# Designing an antibody Fv against KLRF2

The target is the C-type lectin domain of human killer cell lectin-like receptor subfamily F member 2 (KLRF2). Its binding site combines strands and loops, mixing hydrophobic and polar side chains.

Target sequence: NEGKCYWFSTSFKTWKESQRDCTQLQAHLLVIQNLDELEFIQNSLKPGHFGWIGLYVTFQGNLWMWIDEHFLVPELFSVIGPTDDRSCAVITGNWVYSEDCSSTFKGICQ

Starting Fv: VH: EVQLVQSGAEVKKPGSSVKVSCKASGGTFSNYAYSWVRQAPGQGLEWMGAIIPIIDTANYAQKFQGRVTITADESTSTAYMELSSLRSEDTAVYYCARGRLVGYQLDYWGQGTLVTVSS VL: NFMLTQPHSVSESPGKTVTISCTRSSGSIGDDLVQWYQQRPGSAPTTVIYEFSKRFSGVPDRFSGSIDSSSNSASLTISGLKTEDEADYYCQSYDSDEDTLIFGGGTKLTVL

Folding the sequences together gives this model.
């Protein structure tokens, strides 16, 4: 959308492994910058289809941060689930959930 | 330690309803989904549905759509499953199980509740 | 929608190794995570393997899980069989199209 390409990785990996895989393809885990992008991504996801995005809880602060070093703004969305230093974000068609970063999901690269 | 404690066994007549409870402890209730799985005598496991309490959203297996209602009460950390229009083939042990919010992967199981449907 | 097919029963002697298969009818076995549960007679199921091959807390390392794309199946392997391993074993995967869980039919393991 808007000249940007998004794709799912083909294998289930931890959040860090997924970010590394995206980086090796000259990409990165999905960063969502505005409501239009959020709506586009979520509308593209079928029920039951979900994946890692480039959002995690900072070690020091229990705050959600994108991998581009901006904090998640409340106006964009709230993450459902725990907020601790082992939390990473998974997007679904309706919601963004917190999951343990060591869990395995497919990643969404951009 | 994580525990899921279910309500006691029930004997029901055909056409009635049953509501089974599942009280969770040892974790944060709202961080998980809660599934209901049943097992008829001598048979395998059959997933009925799950609820994500924090968003008050339940999803059901097609076979049970219209007869099952899964709810949760965050204030008591309790999930419920209600099955209506009971038939003799609904005689089974009903388990609750805790799972991930996404994909429902189950980690801890309740002890099971026997529901017997007989005339 | 897909099905997971398991053998109805398997048996093996104490100390030996057994493998229980779980074959996916459509789509790829690797498309959705696979879990394995153990149910001893008269007891509730317990989780033994999750995310294809990870052992759940407290599960002995003689239990292992794997998948094989050529046969489109998952496998639970139990080495050094003990009499307490006698149980029913169920595989389970996730149907991403329906947002539902699918169980295999179960396998009764007898340790002779």

Every structure here is a computer model, and every outcome is predicted from those models rather than measured. Numbering runs sequentially along each chain. Binder residues are marked heavy or light, and all others belong to the target.

Initially, the heavy chain covers target Ile80, Trp95 and the surface around Tyr97, while the light chain meets Phe12, Gly48 and Thr104.

## Light p.Gly30Leu, p.Asp32Asn, p.Leu33Glu and p.Asp99Asn

What comes of changing CDR-L1 and CDR-L3 together?

The mutant is predicted to improve binding and becomes the current lead. Light Glu33 rests against target Phe12 as leucine did, but adds a hydrogen bond to Thr104. Light Leu30 and Asn32 only graze the target, and light Asn99 loses the aspartate's contact with Gly48. The new bond is a plausible contributor, though no mutation is isolated.

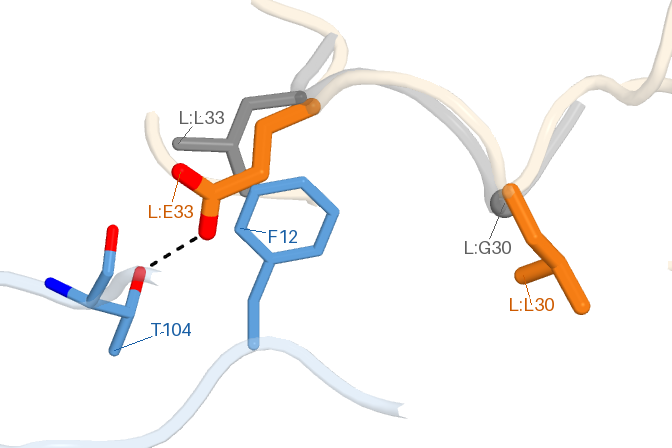
Light p.Leu33Glu and p.Gly30Leu near target Phe12 and Thr104, with old side chains gray, new ones orange and target residues blue. The close-ups each come from a single predicted structure, whose polar contacts are dashed; the description keeps to bonds found in a majority of the models.

## Heavy p.Ile52Thr and p.Thr57Glu, light p.Asn32Asp and p.Glu33Leu

What if CDR-H2 becomes more polar while two light residues revert?

This mutant underperforms the current lead in silico. Heavy Thr52 only brushes target Tyr97, which isoleucine lay against, and light Leu33 cannot hydrogen-bond to Thr104. Heavy Glu57 gains a hydrogen bond to Trp95, but the gains apparently fail to cover the losses.

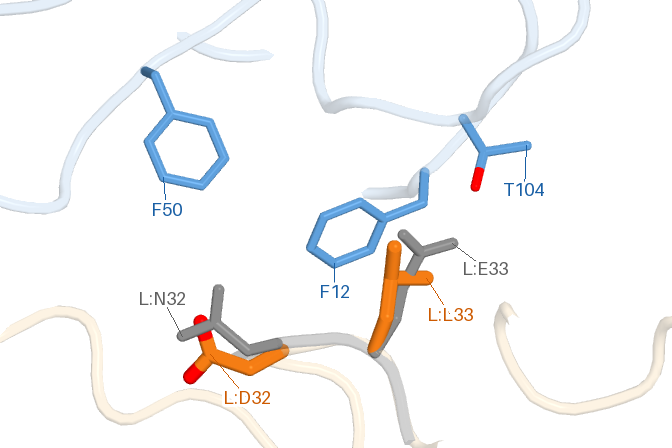
Light p.Glu33Leu and p.Asn32Asp with target Phe12, Phe50 and Thr104.

## Light p.Asn32Asp and p.Glu33Leu

How do those reversions fare alone?

They are predicted to impair binding severely and are dropped. The bond from light 33 to target Thr104 disappears, as do CDR-H3 contacts with Glu99. Light 32 hardly reaches Phe12 either way, so losing the polar group at light 33 is the likelier cause.

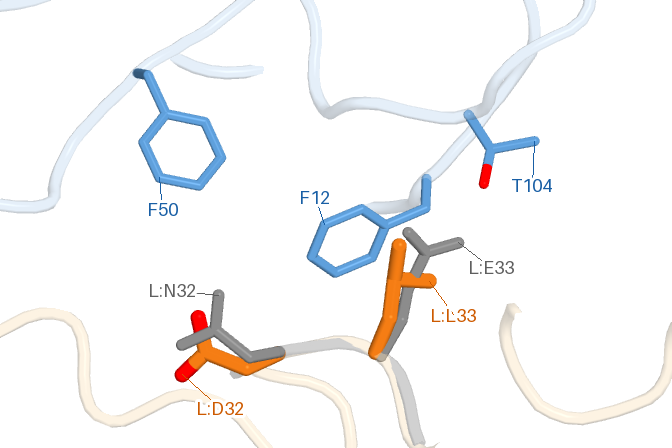
Target Phe12, Phe50 and Thr104 beside light p.Glu33Leu and p.Asn32Asp.

## Heavy p.Ile54Phe

Does an aromatic ring suit this CDR-H2 position?

The mutant is a poorer predicted binder, so isoleucine stays. Both side chains lean on target Ile80, and the ring finds no new partner. Elsewhere, backbone hydrogen bonding is lost at Glu99 and gained at Lys106, leaving no clear explanation.

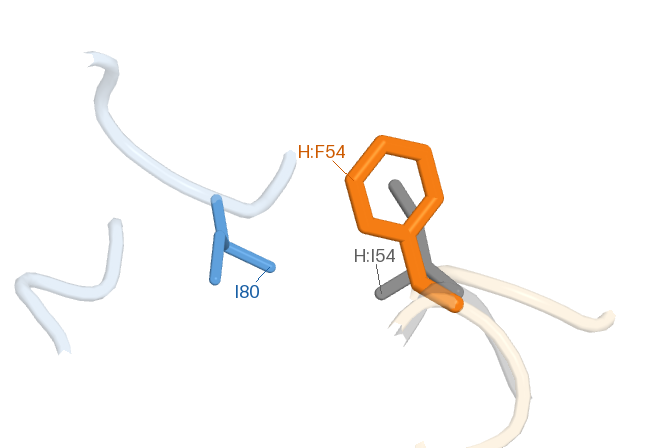
Heavy p.Ile54Phe beside target Ile80.

## Heavy p.Arg100Asn and light p.Glu51Leu

What follows when two charged residues become neutral?

The pair is predicted to be highly damaging and is discarded. Light Glu51 hydrogen-bonds to both the backbone and side chain of target Thr104; leucine keeps the contact but cannot make those bonds. Light Glu33 also loses its bond to Thr104, and heavy Asn100 no longer reaches Phe105. Covering polar groups without satisfying them is probably costly, although either mutation could contribute.

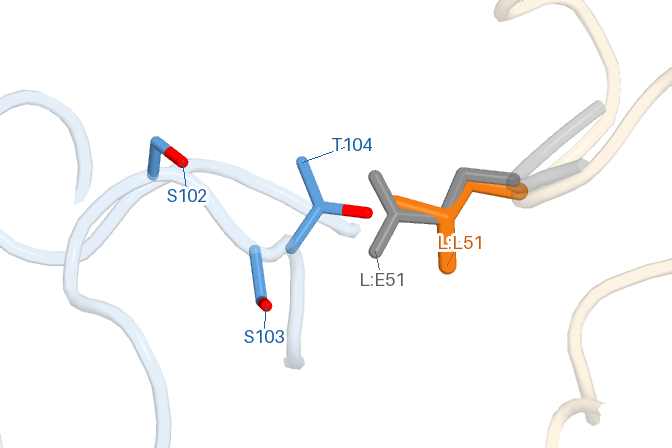
Light p.Glu51Leu with target Ser102, Ser103 and Thr104.

## Heavy p.Ile55Trp

How does a much larger side chain fare here?

It underperforms the current lead by a wide margin in silico. Tryptophan touches target Ile80 and Trp95 just as isoleucine did, while other heavy residues lose contacts with Tyr97 and Glu99. Its bulk may push the neighboring loops out of place.

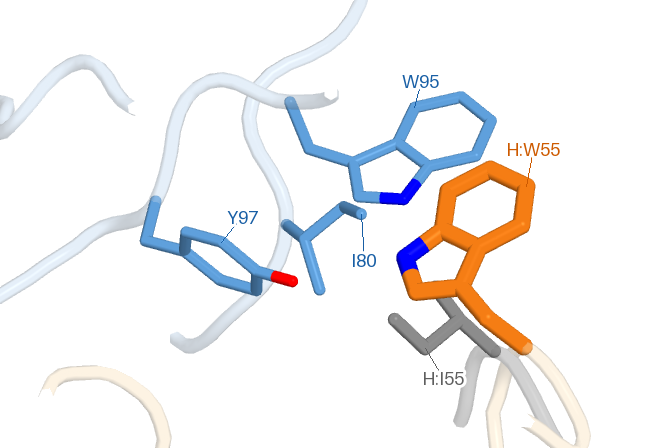
Heavy p.Ile55Trp among target Ile80, Trp95 and Tyr97.

## Heavy p.Ile55Val and p.Thr57Glu

What about a smaller side chain there, with a glutamate nearby?

This is predicted to be slightly advantageous, and both mutations join the current lead. Heavy Val55 retains contact with target Ile80 and Trp95. Heavy Glu57 lies against Trp95 and hydrogen-bonds to it, whereas threonine had no stable partner. Either mutation could supply the gain.

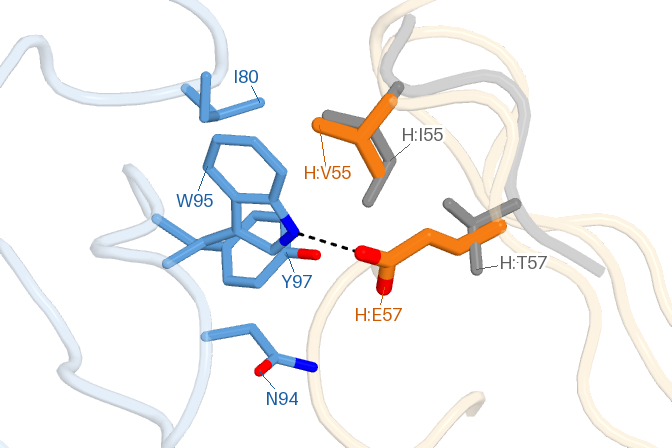
Heavy p.Ile55Val and p.Thr57Glu with target Ile80, Asn94, Trp95 and Tyr97.

## Heavy p.Glu57Leu and p.Val102Tyr, light p.Leu30Ile and p.Asp31Tyr

How does the interface respond to more hydrophobic and aromatic residues?

The mutant is a far poorer predicted binder and is set aside. It cannot be placed reliably on the target, so its contacts are unknown. Heavy Val102 had nestled among target Phe50, Val90, Thr92, Tyr97, Glu99 and Phe105. Tyrosine may be too large for that pocket, but the other mutations could also matter.

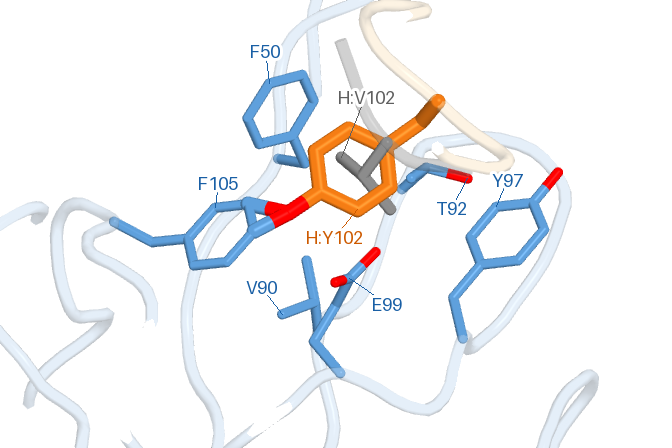
Heavy p.Val102Tyr with target Phe50, Val90, Thr92, Tyr97, Glu99 and Phe105.

## Light p.Tyr94Leu

What happens when leucine replaces a CDR-L3 ring?

The mutant slightly outperforms the current lead in silico and replaces it. Light Leu94 keeps the hydrophobic contact with target Phe50 but releases Gly48. Light Ser96 gains a backbone hydrogen bond with Gly48, and light Asn99 reaches Pro47, suggesting that the smaller side chain lets the loop settle closer.

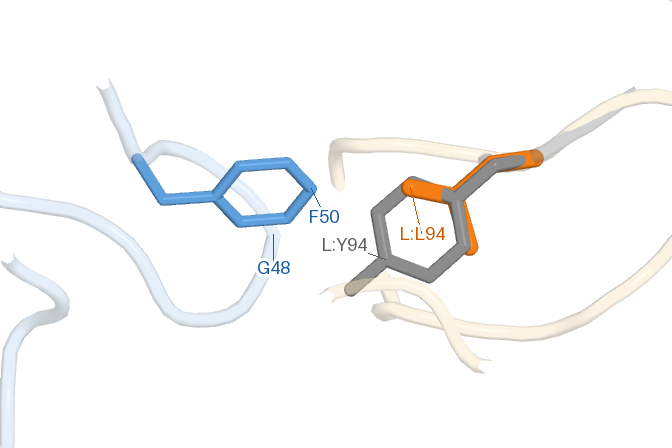
Light p.Tyr94Leu beside target Gly48 and Phe50.

## Heavy p.Asn31Tyr and p.Val102Tyr, light p.Asn32Phe and p.Lys54His

What do rings in four different loops do?

They are predicted to impair binding greatly, and none is kept. The modeled complex is too uncertain to interpret. Previously, heavy Asn31 touched target Pro82 and light Lys54 bonded to the Ser102 backbone. Both mutants with uncertain placement share heavy Tyr102, which suggests pocket crowding without proving it.

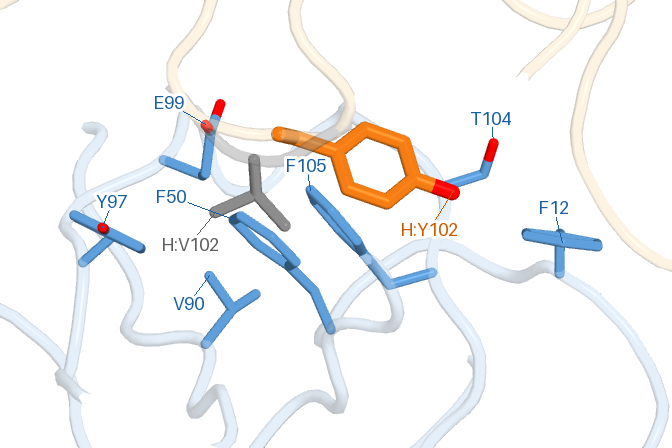
Heavy p.Val102Tyr with target residues including Phe50, Val90, Tyr97 and Phe105.

## Heavy p.Arg100Val and light p.Ser96Thr

Do branched side chains suit these CDR3 positions?

The result is a poorer predicted binder, so the current lead stands. Light Thr96 preserves serine's contacts with target Gly48 and His49. Heavy Val100, however, loses Phe105 and scarcely reaches Glu99. Arginine's length, and perhaps its positive charge near that glutamate, may be what is missing.

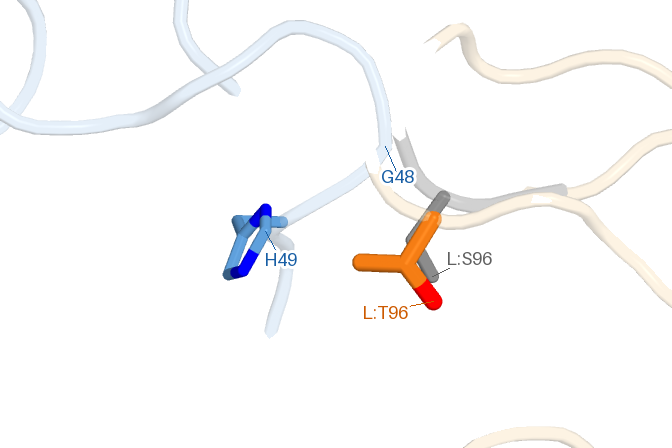
Light p.Ser96Thr with target Gly48 and His49.

## Light p.Leu30Gly

Does removing this side chain matter?

The reversion is predicted to be tolerated, with no clear gain, so leucine stays. It only skims target Phe12 and Lys106, and glycine still grazes Phe12, consistent with a peripheral position.

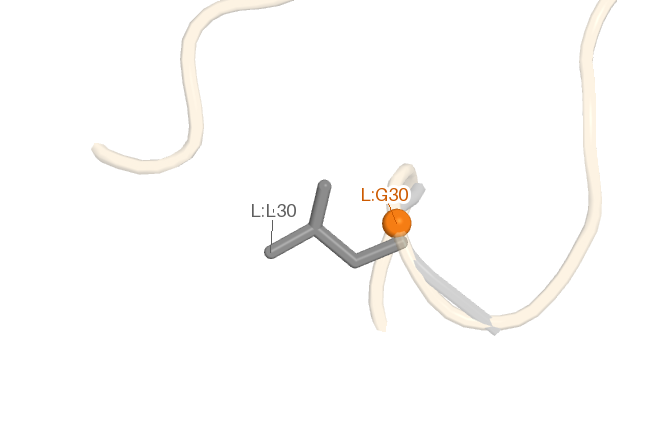
Light p.Leu30Gly, with no target residue close enough to draw.

## Light p.Leu30Val and p.Asn32Ile

What do branched hydrophobic residues bring to CDR-L1?

Predicted binding is about the same, and the current lead stays. Both positions remain at the fringe of target Phe12. Light Asp31 gains a salt bridge to Lys106, possibly offsetting lost hydrogen bonds from heavy Glu57 to Trp95 and from light Glu51 to the Thr104 side chain.

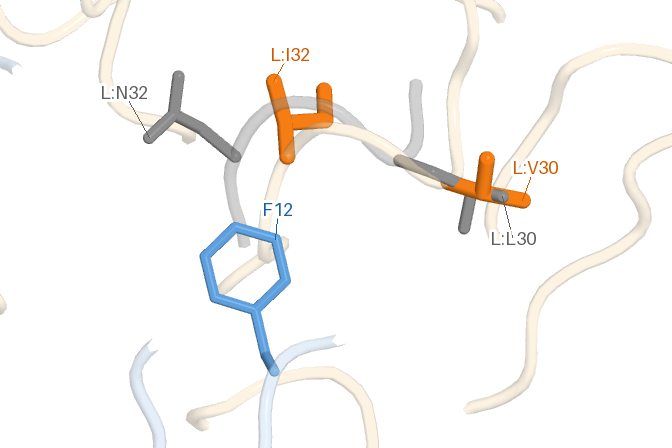
Light p.Leu30Val and p.Asn32Ile near target Phe12.

## Light p.Glu33Gln and p.Thr100Ser

How do two conservative swaps compare with the current lead?

They are predicted to be neutral and are not carried forward. Light Gln33 keeps the contact with target Phe12 and the bond to Thr104, and also bonds to that threonine's backbone. Light 100 has no stable contact either way. Hydrogen bonding therefore seems more important than charge at light 33.

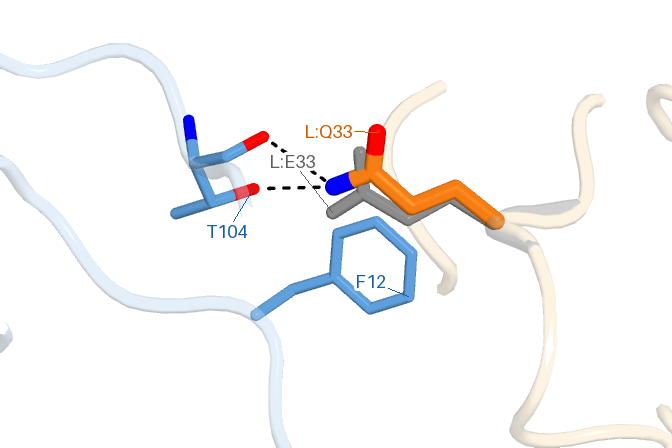
Light p.Glu33Gln with target Phe12 and Thr104.

## Light p.Asn99Gln

Does a longer amide make a difference in CDR-L3?

The mutant roughly ties in silico and is not adopted. Glutamine meets target Pro47 and Gly48 just as asparagine does, so the extra length appears to add little.

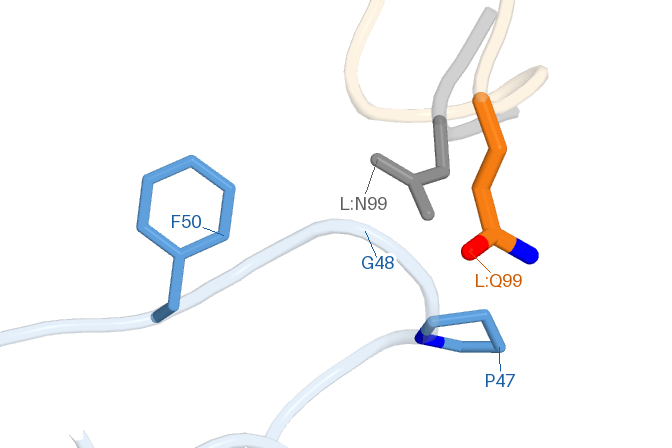
Light p.Asn99Gln near target Pro47, Gly48 and Phe50.

## The final design and what the target wants

The best design is the lead established by light p.Tyr94Leu. It also carries light p.Gly30Leu, p.Asp32Asn, p.Leu33Glu and p.Asp99Asn, plus heavy p.Ile55Val and p.Thr57Glu. It is a far better predicted binder than the start, with a confidently modeled interface.

Final Fv: VH: EVQLVQSGAEVKKPGSSVKVSCKASGGTFSNYAYSWVRQAPGQGLEWMGAIIPIVDEANYAQKFQGRVTITADESTSTAYMELSSLRSEDTAVYYCARGRLVGYQLDYWGQGTLVTVSS VL: NFMLTQPHSVSESPGKTVTISCTRSSGSILDNEVQWYQQRPGSAPTTVIYEFSKRFSGVPDRFSGSIDSSSNSASLTISGLKTEDEADYYCQSLDSDENTLIFGGGTKLTVL

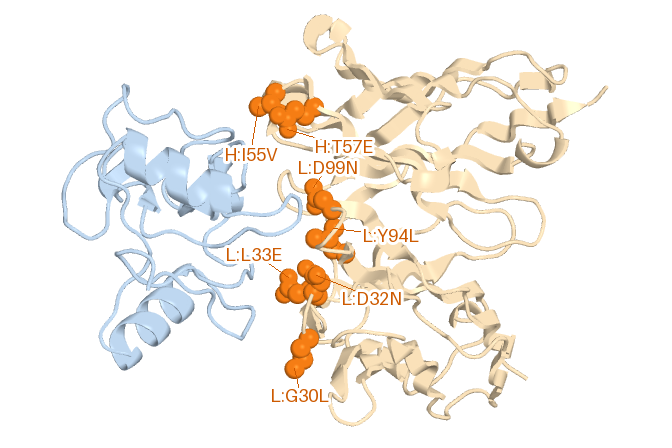
The final complex, with the target pale blue, the binder pale orange and side chains that differ from the start as orange spheres.

The predictions favor compact aliphatic side chains on the target's hydrophobic surfaces: heavy Val102 in the pocket lined by Phe50, Tyr97 and Phe105, heavy Ile54 and Val55 over Ile80, and light Leu94 against Phe50. Around target Thr104 they favor hydrogen-bonding partners, namely light Glu51 and glutamate or glutamine at light 33. The long heavy Arg100 also appears worth keeping beside Glu99 and Phe105.

Light 30, 32 and 99 tolerate some variation, and the bond from heavy Glu57 to Trp95 can disappear without a net predicted cost. The models argue against aromatic bulk at heavy 54 and 55, and probably at heavy 102, and against replacing the polar partners of Thr104 with leucine.